Student: The target is the addiction module antidote protein from Armatimonas sp., or possibly one domain of it: MLKDFRASFAPLLSDPEFQREFLAALYEEKGAEGIFEGLREIATATKKMPEIAESAGVARTSLYRSLSLGGNPNFKTVRAALNTLGMDFAIVPKKAA

The starting minibinder is: MSEEEERRLKRLRNRIAILLIITPPEIYADVMGDERVSRRISEKMEVPEEVKENPEKHQELLGKIELEAIEELPEEDLRIFLEVLERKRRR

The predicted pose of the binder on its target:
């Protein structure tokens, strides 16, 4: 049922506010794996996988695999993906208990 | 419509769309089988009979219909949809 939903939702994944909310929701649910999945989905929908790969200095197929289930992209790759999409990390205090 | 109302509605629609994207297929089927959800969607949305009879052939169009429902349904129906989505996902 949902296997083609990405094509239908592509316009939403191009909206920067939606992108931030989407990554936040995936992070809350899945942690780091959620960020990798979310970046892959956004990059695919916005057709920015080649631009991210160039920025990260890796082949496009390697980037896609690293952001897929079981992948482990290095921190610089994750940051390059975020930067290409107009986002970056911020260091915040961890909430106690 | 005020600017505040537009922002509130956009955030509601975004939340629903995000949950639809990340919700596992079995939970999604449970949500769409909920009586309140299914009634309100079928009363408000036109789903062509060919699409109903051959959904596997029209998966992209089905997705567009769902996206359009998020954009076209009144706020009351969207809040019911969200309530059911959130409840079913927490199980």
């Amino acid at each position: 049922m949902l296997k083609d939903f990405r094509a239908s939702f592509a316009p939403l994944l191009s909206d920067p506010e939606f992108q931030r909310e989407f990554l936040a929701a995936l992070y809350e649910e899945k942690g780091a794996e959620g960020i990798f999945e979310g970046l892959r989905e956004i990059a695919t929908a916005t057709k920015k996988m080649p631009e991210i790969a160039e920025s990260a200095g890796v082949a496009r197929t390697s980037l896609y695999r690293s952001l897929s289930l079981g992948g482990n992209p290095n921190f610089k790759t994750v940051r390059a993906a975020l930067n290409t999409l107009g986002m970056d990390f911020a260091i915040v205090p961890k909430k106690a208990a | 419509m005020s600017e505040e109302e537009e922002r509130r509605l956009k955030r509601l629609r975004n939340r629903i769309a995000i949950l639809l994207i990340i919700t596992p297929p079995e939970i999604y089927a449970d949500v769409m089988g909920d009586e309140r959800v299914s009634r309100r969607i079928s009363e408000k949305m036109e789903v062509p009979e060919e699409v109903k009879e051959n959904p596997e052939k029209h998966q992209e169009l089905l997705g567009k219909i769902e996206l359009e429902a998020i954009e076209e349904l009144p706020e009351e129906d969207l809040r019911i949809f969200l309530e059911v989505l959130e409840r079913k996902r927490r199980r």

Tutor: All structures and binding outcomes here are computational predictions, and none has been measured.

Student: What does replacing the binder's isoleucine 21 with tyrosine do to the predicted strength of the complex?

Tutor: It strengthens it. In helix 1, Ile21 packs against the target's Phe5, Phe9, Phe18 and Phe22. Tyrosine keeps Phe9 and Phe22, and also touches and hydrogen-bonds to target Glu37. A ring with a hydroxyl tip seems to suit an aromatic patch bordered by an acid. This mutant becomes the parent, the best design so far.

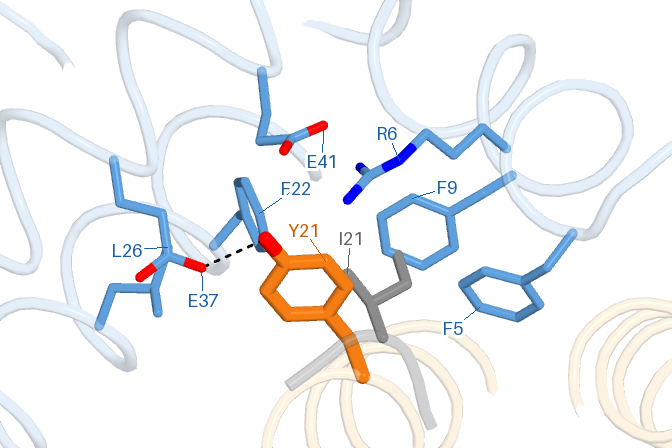
Isoleucine 21 (gray) to tyrosine (orange), with target residues in blue, including Phe9, Phe22 and Glu37. These views use one predicted model apiece and draw its polar contacts as dashes; some don't hold up in repeat predictions, and the text doesn't count them.

Student: Is arginine 89 to aspartate predicted to weaken or strengthen binding?

Tutor: Neither, so the parent stays. Arg89, in helix 6, forms a salt bridge with target Glu29, whereas aspartate puts a negative charge beside that acid. The pairing apparently matters little.

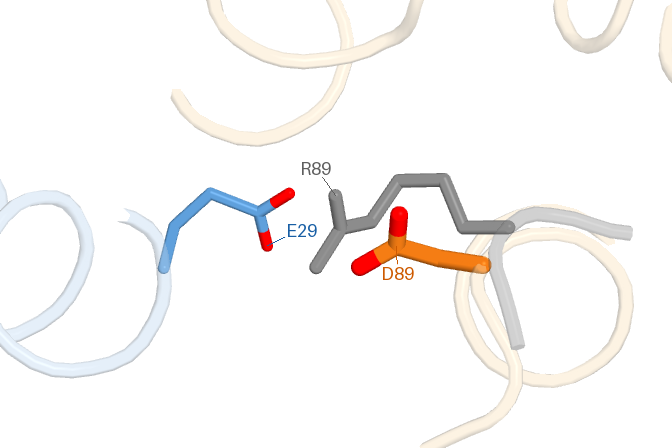
Arginine 89 to aspartate, with target Glu29.

Student: How does valine 37 to isoleucine alter modelled recognition of the target?

Tutor: Recognition improves, and this is the new parent. Neither side chain at this helix 3 position keeps a steady hold on the target. Elsewhere, Tyr21 gains target Phe5 and binder Lys64 meets target Asp4. The extra carbon may adjust the binder's own packing, an indirect effect.

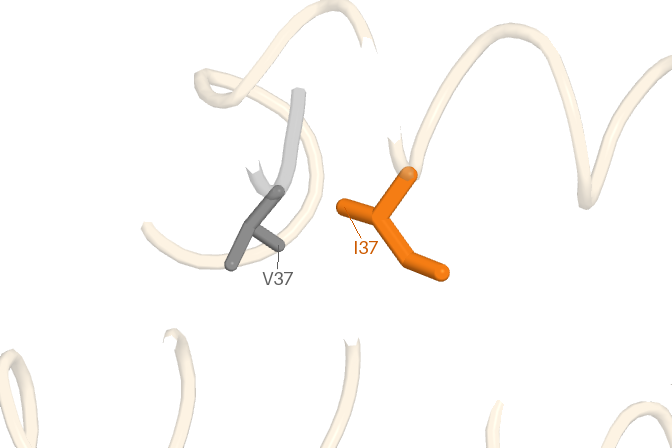
Valine 37 to isoleucine, with no target residue near enough to draw.

Student: Is leucine 67 to arginine worth synthesizing for tighter binding?

Tutor: No, it is predicted to bind far worse. From helix 5, Leu67 rests on the target's Phe5, Ser8 and Phe9, while arginine retains only Phe5. The contacts just gained by Tyr21 and Lys64 vanish, and binder Glu60 sits near the like-charged target Asp4. A charge probably fits this oily surface poorly.

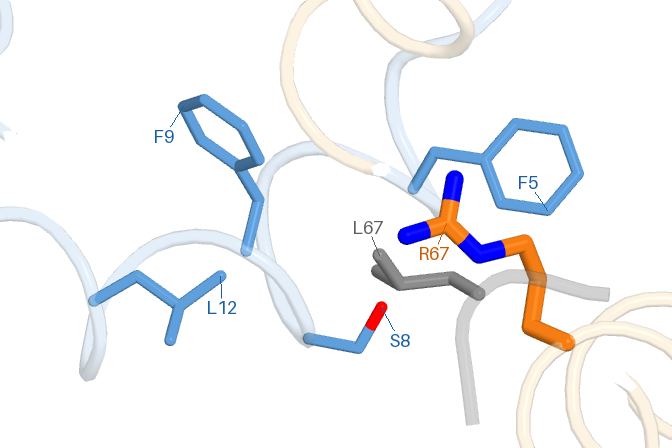
Leucine 67 to arginine, with target Phe5, Ser8, Phe9 and Leu12.

Student: Is the isoleucine 18 to alanine mutant predicted to bind more strongly?

Tutor: No, more weakly. Both side chains, in helix 1, touch the target's Phe18, Glu21 and Phe22, but the binder shifts. Despite new contacts, including a salt bridge from its Arg15 to target Glu28, Lys10 loses its bridge to target Asp15 and Asn14 its hydrogen bond to target Glu21. Isoleucine may help seat the helix.

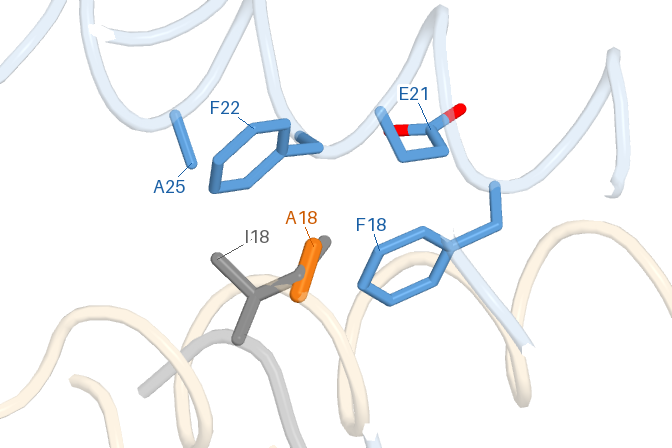
Isoleucine 18 to alanine, with target Phe18, Glu21, Phe22 and Ala25.

Student: Is the binder improved by isoleucine 18 to valine?

Tutor: It appears not; predicted binding worsens sharply. Valine touches the same target residues, but the binder moves again, and Asn14 loses its hold on target Phe18 and Glu21. Both smaller residues seem to unsettle the helix, though the contacts don't explain why valine fares worse than alanine.

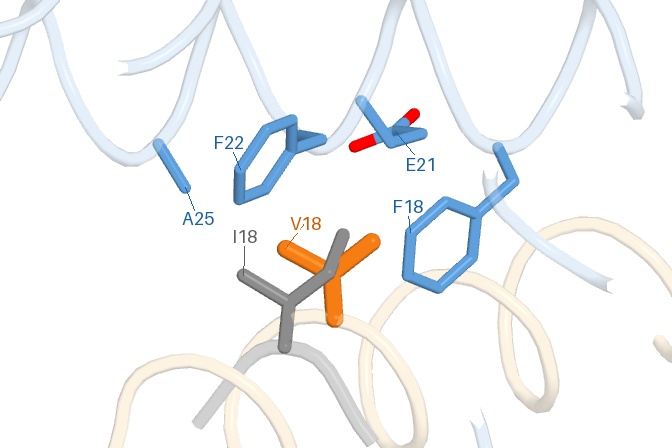
Isoleucine 18 to valine, with target Phe18, Glu21, Phe22 and Ala25.

Student: What does alanine 17 to isoleucine do to the complex's computed strength?

Tutor: It weakens it greatly. Ala17, in helix 1, lies against target Phe18, and isoleucine also reaches target Phe9 and Leu12. However, Asn14 no longer packs against target Glu21, nor Tyr21 against target Glu37. The branched side chain may crowd a close fit.

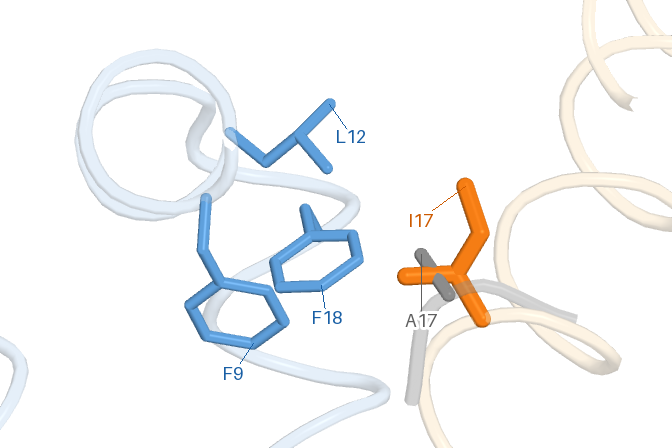
Alanine 17 to isoleucine, with target Phe9, Leu12 and Phe18.

Student: Should we expect glutamate 68 to tryptophan to weaken or strengthen binding?

Tutor: To weaken it. Glu68, in helix 5, hydrogen-bonds to target Ser8, whereas tryptophan finds no lasting partner. The bulky ring seems to offer nothing in exchange for that polar contact.

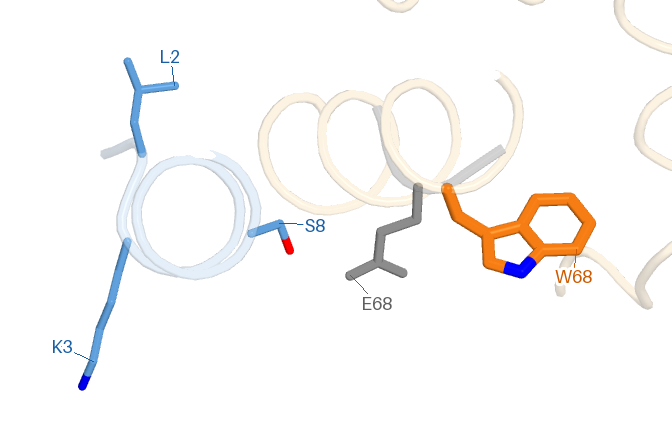
Glutamate 68 to tryptophan, with target Leu2, Lys3 and Ser8.

Student: How does isoleucine 22 to leucine change predicted recognition?

Tutor: It improves it, and this mutant takes over as parent. Both residues pack from helix 1 against the target's Leu26 and Glu29, so the partners alone don't explain the gain. Leucine branches farther from the backbone and generally favors helices, and either property could help.

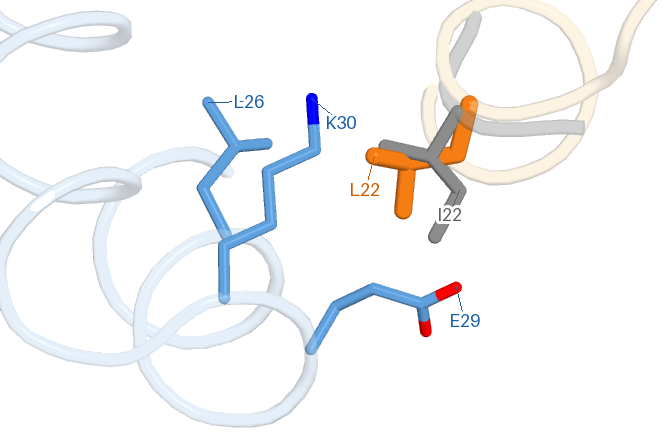
Isoleucine 22 to leucine, with target Leu26, Glu29 and Lys30.

Student: Would leucine 61 to proline be worth making for a tighter complex?

Tutor: No, the prediction is weaker binding. Neither residue consistently touches the target. The position is in helix 5, though, and proline lacks the backbone hydrogen a helix needs, so it may disturb the support for Leu67 and Glu68.

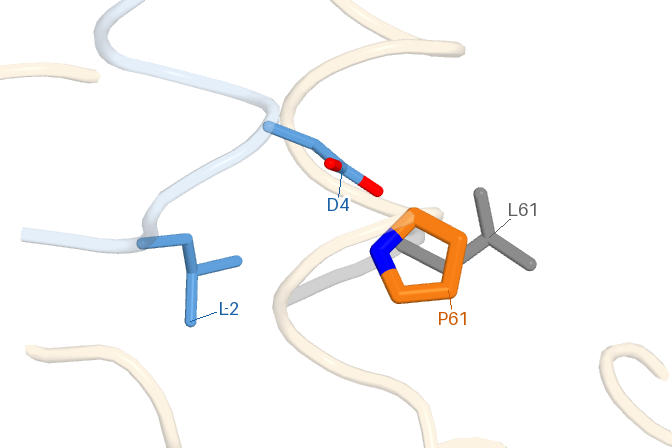
Leucine 61 to proline, with target Leu2 and Asp4.

Student: Is methionine 45 to glutamine predicted to bind more strongly?

Tutor: No, it appears comparable, and the parent stands. This loop position has no steady target contact either way, which may be why it tolerates a more polar residue.

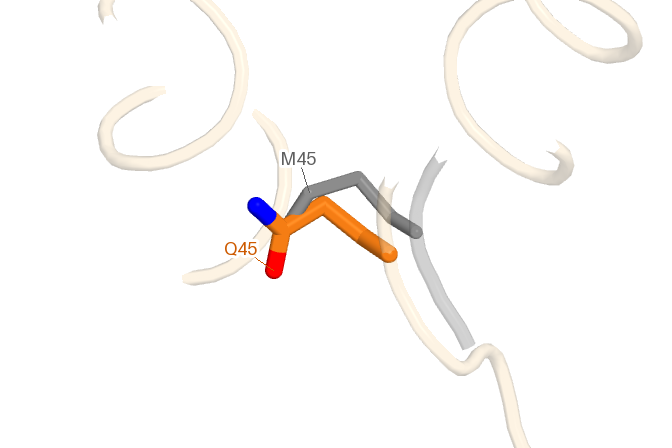
Methionine 45 to glutamine, with no target residue within drawing range.

Student: Does leucine 20 to arginine improve the binder?

Tutor: Apparently not; modelled binding is much worse. Both residues touch target Phe5 from helix 1. With arginine, binder Glu60 and Lys64 gain backbone hydrogen bonds with target Ser8, but Tyr21 loses target Phe5, Leu67 loses target Phe9, and Glu68 its bond to Ser8. A long, charged side chain probably disrupts this hydrophobic cluster.

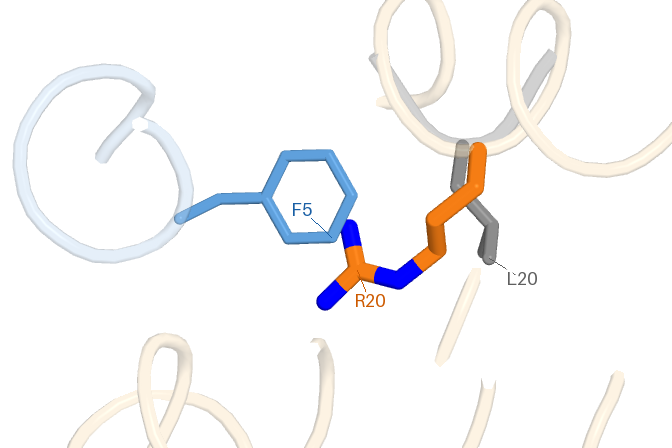
Leucine 20 to arginine, with target Phe5.

Student: What does leucine 61 to arginine do to predicted binding strength?

Tutor: It lowers it greatly. Arginine, like leucine, has no steady partner on the target here. Yet Tyr21 loses target Glu41, Leu67 loses target Phe9, and Glu68 its bond to target Ser8. Together with the proline mutant, this suggests that Leu61 helps hold helix 5 in place.

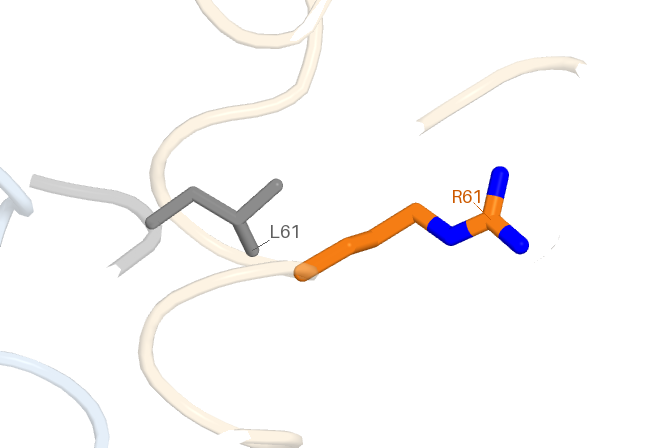
Leucine 61 to arginine, with the old binder laid onto the new pose and no target residue close enough to show.

Student: Does alanine 17 to glycine weaken or strengthen computed binding?

Tutor: It weakens it by a wide margin. Alanine's contact with target Phe18 goes, and glycine only grazes target Phe9. Binder Leu20 and Leu67 both lose target Phe5, and Glu68 its hydrogen bond. Glycine may leave a gap and loosen the helix. With isoleucine also faring badly, alanine's size seems well matched.

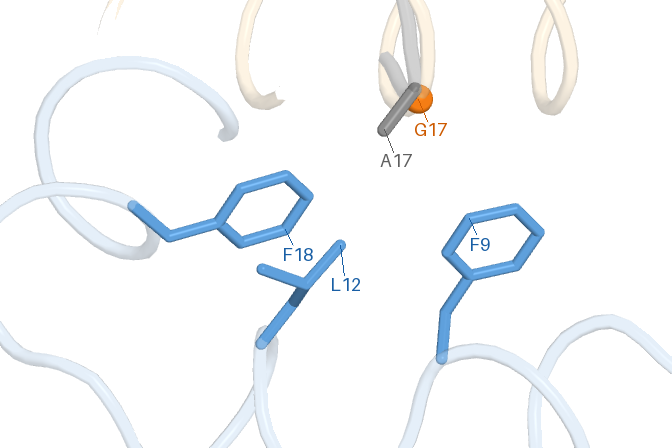
Alanine 17 to glycine, with target Phe9, Leu12 and Phe18.

Student: How does glutamate 66 to phenylalanine affect modelled recognition?

Tutor: It is about the same, so the parent remains. Neither residue at this helix 5 position steadily engages the target. Binder Glu60 and Lys64 take over from Leu20 and Tyr21 against target Phe5, and Glu68 loses its bond to target Ser8. The changes may offset one another.

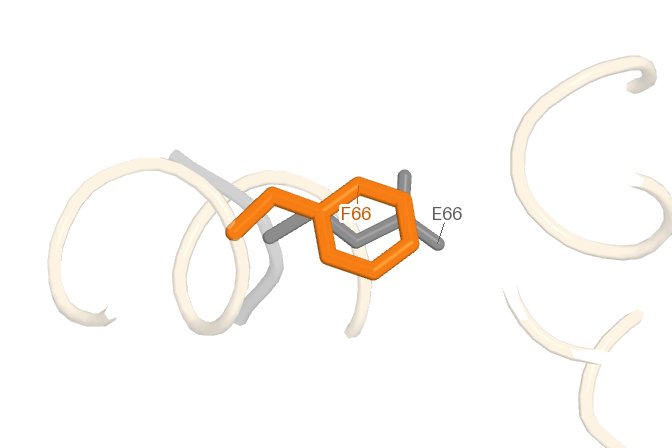
Glutamate 66 to phenylalanine, with no target residue close enough to appear.

Student: Is glutamate 60 to alanine worth synthesizing for tighter binding?

Tutor: No, it is expected to bind worse. Glu60, in helix 5, lies against target Leu2. Alanine instead meets target Asp4 and forms a backbone hydrogen bond with target Ser8. Despite other new contacts, Leu20 and Tyr21 lose target Phe5, and Tyr21 also loses target Glu41. The longer side chain may help position the start of the target chain.

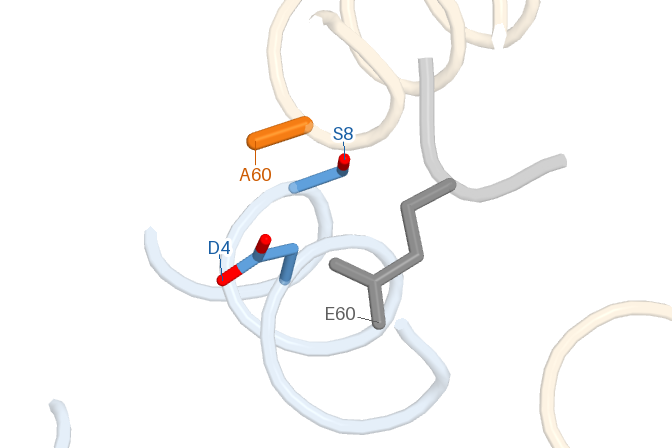
Glutamate 60 to alanine, with the old binder laid onto the new pose, and target Asp4 and Ser8.

Student: Which design comes out best overall?

Tutor: The one combining isoleucine 21 to tyrosine, valine 37 to isoleucine and isoleucine 22 to leucine. It is predicted to bind far better than the starting design, with a confidently modelled interface.

Its sequence is: MSEEEERRLKRLRNRIAILLYLTPPEIYADVMGDERISRRISEKMEVPEEVKENPEKHQELLGKIELEAIEELPEEDLRIFLEVLERKRRR

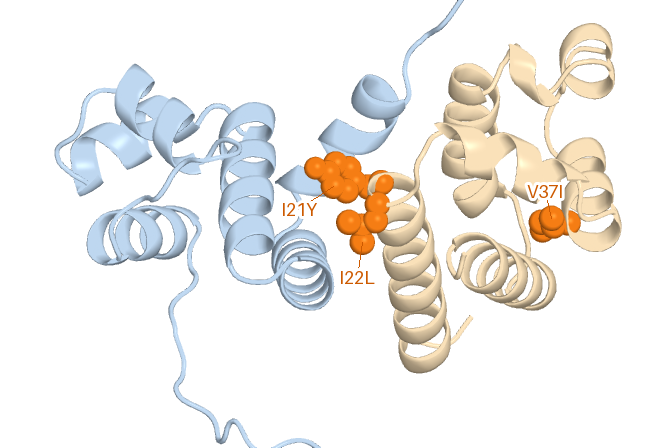
The final complex, with the target pale blue, the binder pale orange and the replaced side chains as orange spheres.

Student: What does this target want from a binder?

Tutor: The predictions favor closely fitted, uncharged side chains over the target's Phe5, Phe9, Phe18, Phe22 and Leu26. On the binder, that means alanine at 17, isoleucine at 18, leucine at 20, 22 and 67, and tyrosine at 21, whose hydroxyl can reach target Glu37.

Around that patch, they favor keeping Glu60 and Glu68. Binder Lys10 pairs with target Asp15 and Glu17, and Asn14 with target Glu21, though neither is tested by replacement. Behind the interface, Ile37 and Leu61 are preferred, while positions 45, 66 and 89 tolerate the replacements tried.

They argue against arginine at 20, 61 or 67, proline at 61, shrinking Ile18, and making Ala17 either larger or smaller.